The target is a thioredoxin domain-containing protein from Bacillaceae: MAEQQGFDQLVDIEEGDPGEVPVEHYPGPNVGDQALDFSLKTTAGKTVTLSELRGKKVILNFWATWCPPCKDEIPIFQEFHDKKNKDVVIMAINIDPQYNVKQYEKNMGMTFPVLLDEDDKINSAYDILTVPTTFIIDEKGVIIHKKIGAFTSLDELERAVN

The starting design is a 75-residue minibinder: GRLRRRARRMLRSFRRKMYRRIRRFLRFLRRAAREGADPRELRAAIQFFLFQMRFAMRFHQRQMQRLMREMMRER

Co-folded model of the target and the binder:
């Protein structure tokens, strides 16, 4: 389609990992900040509110169905979830839910909570520039880790949580 | 019909979200430049952002094609 061809003409970049940009240059909340509260529906229609999860750590992940690195890290989140650690909750916020997230969830075998940012309000409030972006939030609601890009191993994720 | 309205909503949502993402990214670039960010790091961020925009566009195009095929089968 013409828009895709025009986009390609405006962008002449090599494929590959662009490297790490320092986390402190990314906008939105950072380590030490109180995580911004929200209420969102899951793919099953249940409402989840971040502030109601005090007493547990939260892995707050922003992602999209069109995002290859997001797809690559799903097995890591799923493996973590399967360990049944009752003190940690994964909340995977889909930033672009117009693309049948429930079917994607089924196809990928995701059994951790998947939330739908239908109004674009939560990813806007967190000022998410790229996905995946993940925050680890402690039991008091304070951000203790911020990751731009995909986790590459369960060990990396476990270190971020602990 | 119902599928046609769904297609229009998907297109409007895609356009709105793409515009918003571009605006947010441009705001980030202006702020990072004012704060003295390394030009090489800014170039890497631009490349990564444009890569993500291409993935989103390709995915949207595939979803629109699927919806159009469904509309033709229901006729």

The site consists mostly of target loops. Trp66, Pro68 and Tyr99 offer rings to pack against, Asp96 and Asp120 supply negative charge, and the stretch from Ile128 to Val131 presents both nonpolar side chains and backbone groups for hydrogen bonding. The binder's first helix faces the aspartates, while its second runs across Thr130 and Trp66. All structures and effects described here come from comparing computed models, not from measurement. Each trial alters the incumbent, the best design so far.

## Trial 1: R20N/Q52F

Binder Arg20, in the first helix, forms a salt bridge with target Asp120. Binder Gln52, in the second, lies against target Thr130 and Val131 and hydrogen bonds to the Val131 backbone. The variant is predicted to bind more weakly. Phe52 adds contact with target Trp66, but the salt bridge and backbone bond disappear, and the binder shifts. Either polar loss could be responsible.

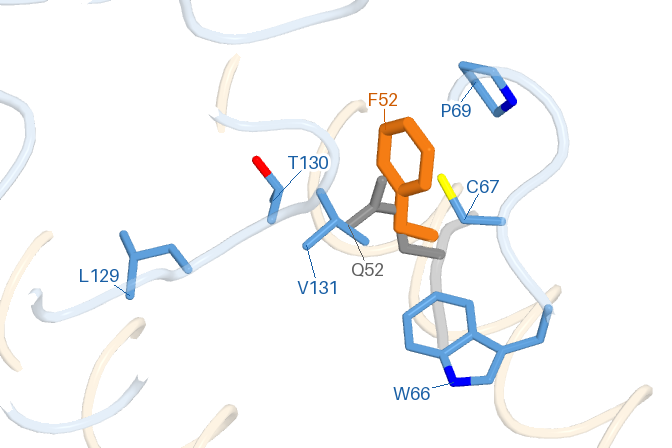
Q52F among target Trp66, Thr130 and Val131, with the old side chain gray, the new one orange and target residues blue. Throughout, dashed lines are the polar contacts of just the one model drawn; the discussion ignores those that don't recur across predictions.

## Trial 2: A44R

Ala44, in the binder's second helix, only grazes target Pro18. With arginine here, predicted binding is about the same. The longer side chain reaches target Glu20 but forms no salt bridge, which may be why it adds little.

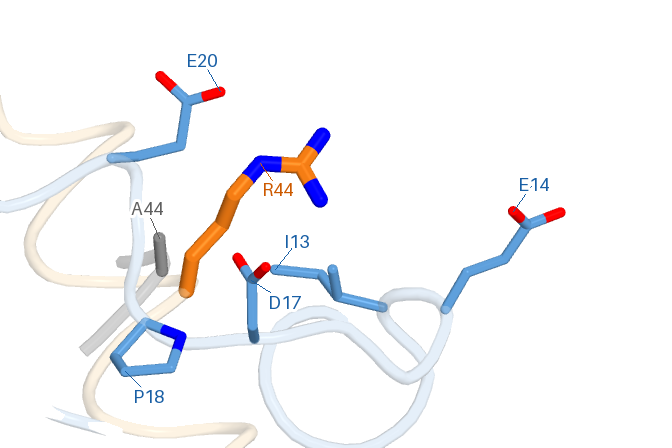
A44R near target Asp17, Pro18 and Glu20.

## Trial 3: F59L

Phe59, in the binder's second helix, rests against target Thr65, Trp66 and Tyr99. The leucine variant is predicted to bind far more weakly. Leu59 loses Thr65 and the binder shifts, separating its Met10 and His60 from target Tyr99 and breaking its Lys17 hydrogen bond to the target's Ile95 backbone. A broad aromatic ring probably seats this end of the interface in a way the smaller, branched leucine cannot.

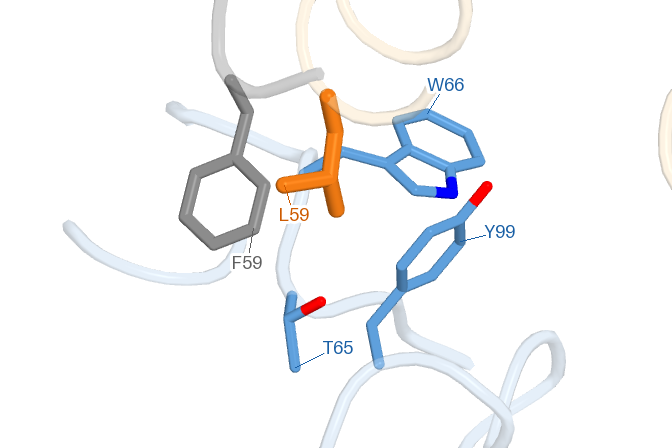
F59L beside target Thr65, Trp66 and Tyr99.

## Trial 4: Q52S

Binder Gln52, which touches target Thr130 and bonds to the Val131 backbone, now changes alone. The result is predicted to bind more weakly. Ser52 merely brushes target Trp66, and binder Phe28 loses contact with target Pro27. Serine seems too short to reach the backbone, and losing that bond is a plausible cost shared with trial 1.

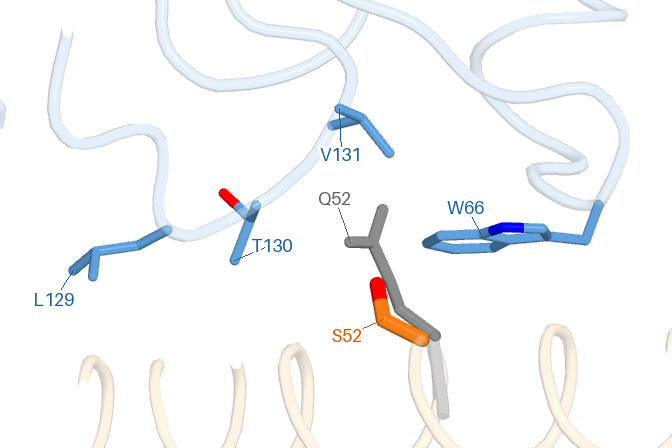
Q52S with target Trp66, Thr130 and Val131.

## Trial 5: A37G

Ala37, in the loop between the binder's helices, makes faint contact with target His25. Glycine gives a design predicted to bind more weakly. Gly37 has no stable partner, although binder Glu41 gains contact with target Val21. These small differences explain little; glycine's flexibility may loosen the connection between the helices.

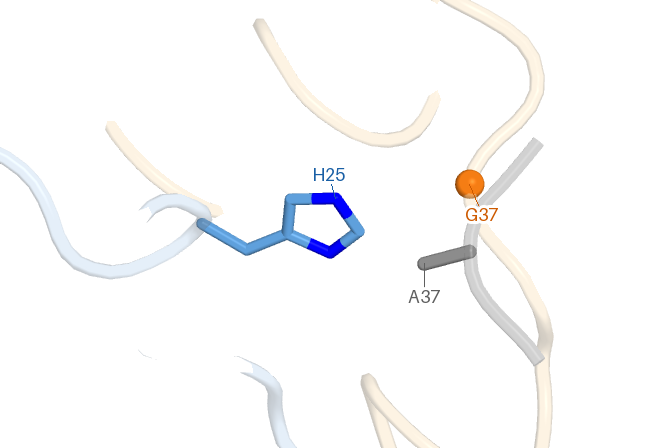
A37G near target His25.

## Trial 6: K17Q

Lys17, in the binder's first helix, forms a salt bridge with target Asp96 and a hydrogen bond to the Ile95 backbone. Predicted binding hardly moves with the change. Gln17 gives up both and hydrogen bonds to target Asp120, while binder Arg21 gains contact with target Trp66. The gains may offset the losses.

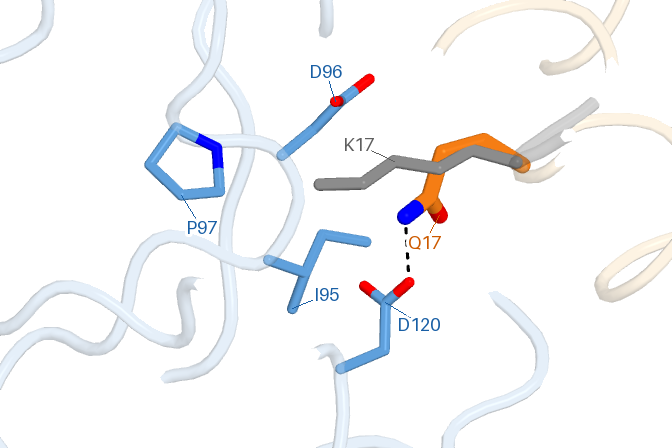
K17Q among target Ile95, Asp96 and Asp120.

## Trial 7: F14Y

Phe14, in the binder's first helix, lightly touches target Gln98 and Tyr99. The tyrosine variant is predicted to bind more tightly and replaces the starting design as the incumbent. Tyr14 touches the same residues just as lightly, while binder Arg16 gains a salt bridge with target Asp120. The hydroxyl may suit this polar edge, but the direct contacts do not explain the gain.

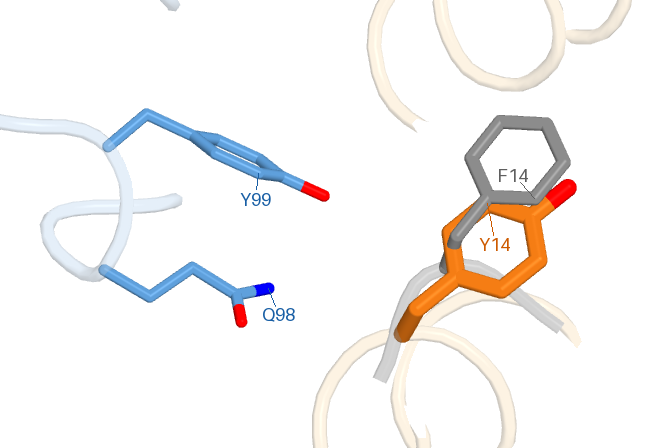
F14Y beside target Gln98 and Tyr99.

## Trial 8: E35N/F55Y

Binder Glu35, late in the first helix, hydrogen bonds to target His25, and binder Phe55, in the second, rests on target Pro68. Together the changes leave predicted binding essentially level. Asn35 loses its partner, whereas Tyr55 stays on the proline, suggesting that either aromatic ring can cover it.

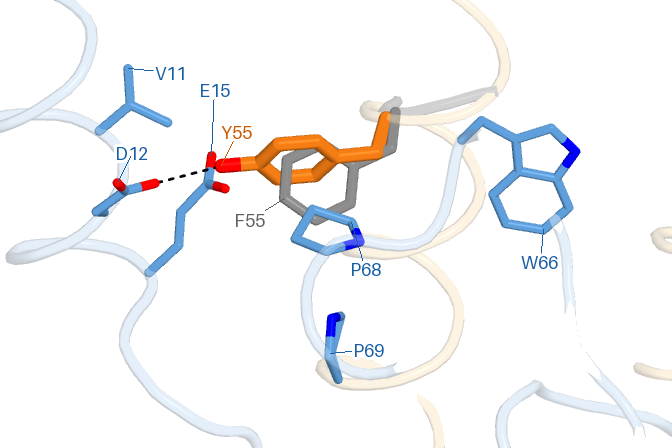
F55Y near target Trp66, Pro68 and Pro69.

## Trial 9: E41I/F59Y

In the binder's second helix, Glu41 touches target Glu20 and Pro22, close to the like charges of Glu20 and Glu24. Binder Phe59 contacts target Thr65, Trp66 and Tyr99. The variant is predicted to bind about as tightly as the incumbent.

Ile41 meets target Val21, and Tyr59 keeps the ring's contacts while adding a hydrogen bond to Thr65. The contrast with leucine supports a need for an aromatic ring at 59, although the paired changes could mask each other.

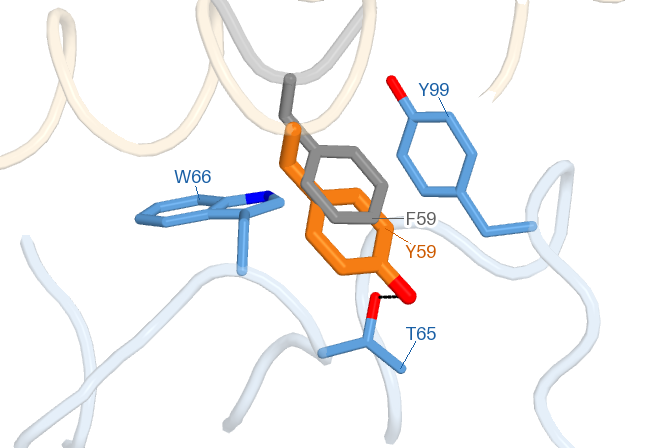
F59Y beside target Thr65, Trp66 and Tyr99.

## Trial 10: A45F/H60S

Both positions lie in the binder's second helix, where Ala45 grazes target Val21 and Pro22, and His60 hydrogen bonds to target Tyr99. This design is predicted to bind more weakly. Phe45 spreads across target Val21, Pro22, Tyr26, Leu129 and Thr130, but Ser60 loses the hydrogen bond. That loss may outweigh the added packing, or the large ring may fit poorly.

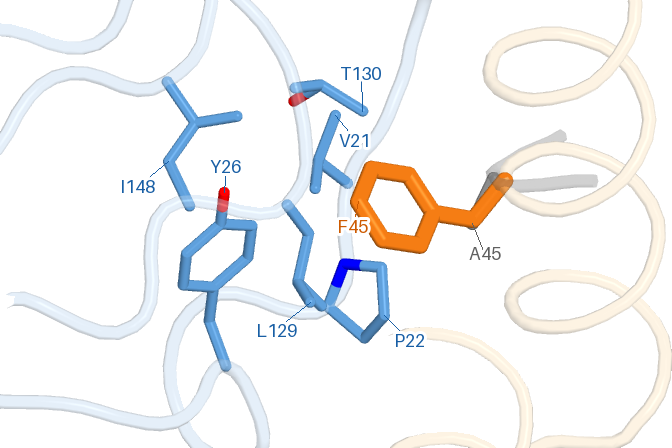
A45F among target Val21, Pro22, Tyr26, Leu129 and Thr130.

## Trial 11: S13A

Ser13, in the binder's first helix, hydrogen bonds to target Gln98. Removing its hydroxyl makes no clear difference to predicted binding. Ala13 still touches Gln98, and binder Lys17 now hydrogen bonds to that residue, perhaps compensating.

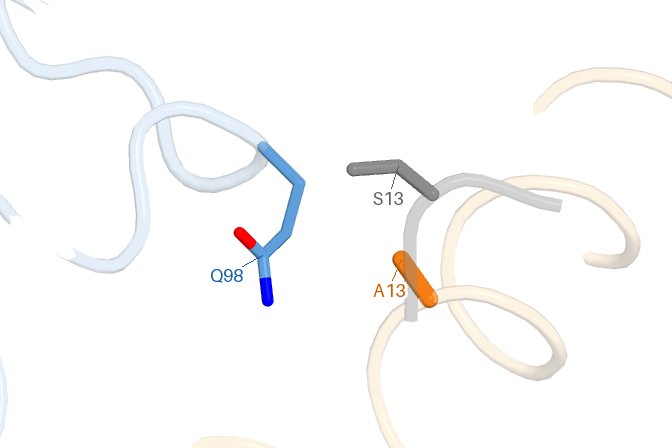
S13A beside target Gln98.

## Trial 12: R24K/Q52N

Arg24, in the binder's first helix, contacts target Ser124 and Leu129 and hydrogen bonds to Asn123 and the Ile128 backbone. Binder Gln52 touches target Thr130 and Val131, bonding to the latter's backbone. Predicted to bind more tightly, this variant becomes the incumbent, with F14Y retained.

Both backbone bonds survive. Lys24 keeps target Leu129 but releases Asn123 and Ser124, while Asn52 lies against target Trp66 and Thr130. Binder Phe48 also gains target Val131, Ile148 and Gly149. The shorter side chains may let the helices settle closer, though neither change can be credited alone.

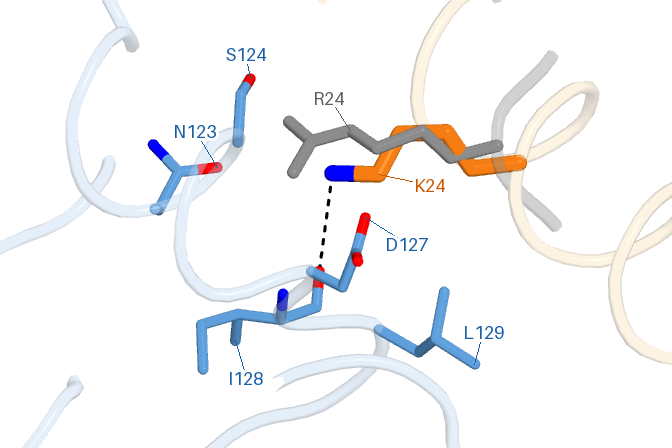
R24K near target Asn123, Ser124, Ile128 and Leu129.

## Trial 13: S13N/R58Y

Binder Ser13 hydrogen bonds to target Gln98, whereas binder Arg58, in the second helix, has no lasting target contact. Predicted binding stays about where it was. Asn13 only skims Gln98, and Tyr58 finds no partner. As in trial 11, the serine's bond appears dispensable.

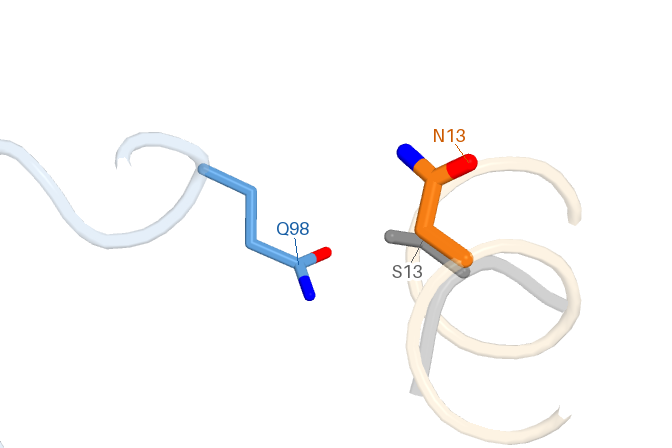
S13N beside target Gln98.

## Trial 14: F49Y/R58K

In the binder's second helix, Phe49 touches target Thr130, and Arg58 has no regular partner. The variant is predicted to bind much like the incumbent. Tyr49 moves to target Leu129 and Lys58 remains unengaged. Binder Lys24 gains a hydrogen bond to target Asn123, while binder Arg16 and Lys17 lose salt bridges to target Asp120 and Asp96, respectively. The exchange seems roughly even.

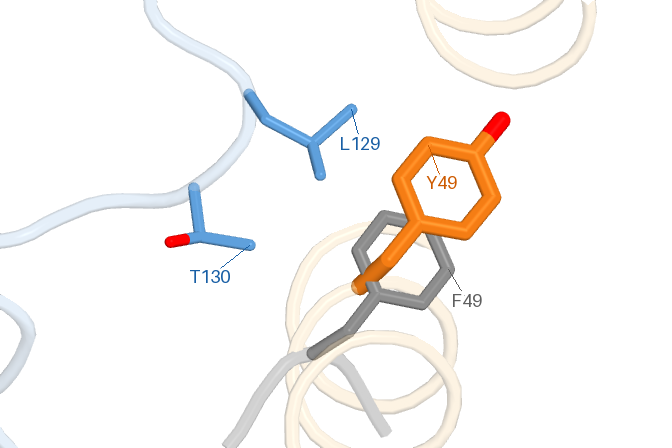
F49Y with target Leu129 and Thr130.

## Trial 15: E35R

In the incumbent, binder Glu35 only brushes target His25. Reversing its charge has little effect on predicted binding. Arg35 settles against His25 and the binder shifts: its Arg27 gains a salt bridge with target Asp127, but its Arg16 loses the bridge to Asp120 and its Phe28 leaves target His25 and Tyr26. The new contacts apparently just replace old ones.

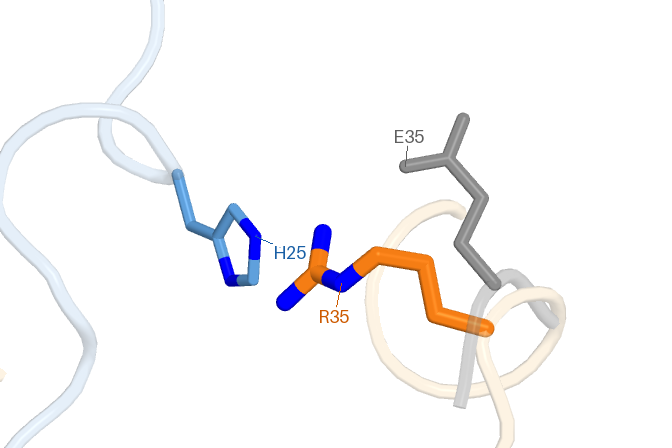
E35R beside target His25.

## Trial 16: Y14D/P39A

Binder Tyr14 lightly touches target Gln98 and Tyr99, while binder Pro39, early in the second helix, has no stable target contact. With both replaced, the design is predicted to bind more weakly. Asp14 hydrogen bonds to Gln98 and Tyr99, and Ala39 meets target Gln9, but binder Arg16 and Lys17 lose interactions with the target's aspartates. Negative charge may be unwelcome near this acidic patch, although losing the aromatic ring or the rigid proline could also matter.

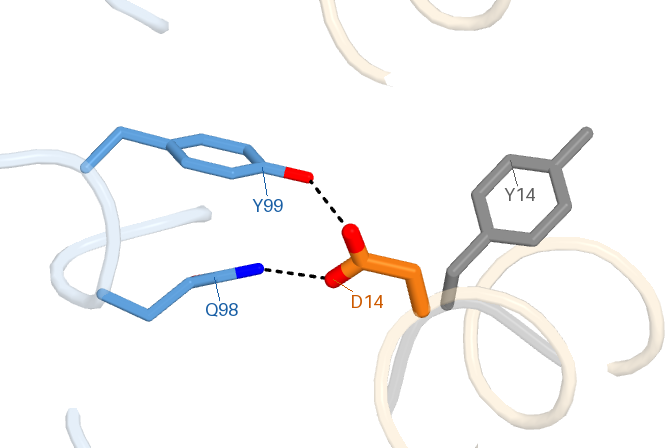
Y14D beside target Gln98 and Tyr99.

## What the predictions favor

The best design is the incumbent from trial 12, which carries F14Y/R24K/Q52N and is predicted to bind far more tightly than the start: GRLRRRARRMLRSYRRKMYRRIRKFLRFLRRAAREGADPRELRAAIQFFLFNMRFAMRFHQRQMQRLMREMMRER

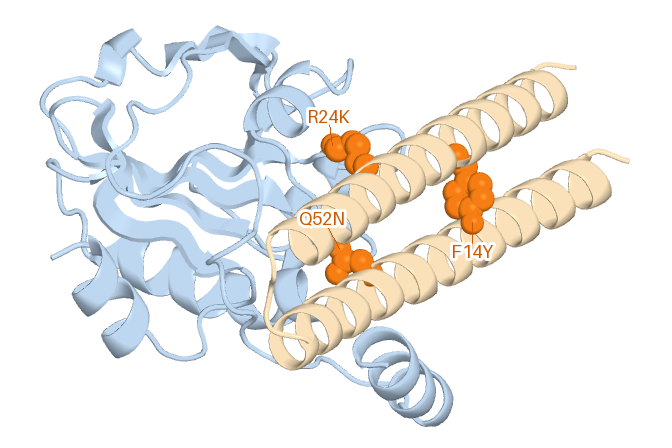
The final complex, with the target pale blue, the binder pale orange and side chains that differ from the start as orange spheres.

The predictions favor an aromatic ring at binder position 59, against target Thr65, Trp66 and Tyr99. They also favor polar side chains at 24 and 52 that reach the target backbone at Ile128 and Val131, with lysine and asparagine the best pair tried. Tyrosine is preferred at binder position 14, for reasons the contacts leave open.

Around these positions, binder Phe28, Phe48, Phe51 and Phe55 cover largely nonpolar loop surfaces, and basic residues in the first helix pair with target Asp96 and Asp120. Their individual contributions are mostly untested, and some salt bridges come and go without a predicted penalty. Binder positions 13, 17, 35, 44 and 58 tolerate the replacements tried.

The models argue against leucine at 59, glycine at 37 and side chains at 52 that abandon the backbone bond. Less certainly, since each comes paired with another change, they disfavor aspartate at 14 and serine at 60. Added contacts alone do not ensure tighter predicted binding: the favored designs keep the aromatic ring seated and the hydrogen bonds to the target's backbone intact.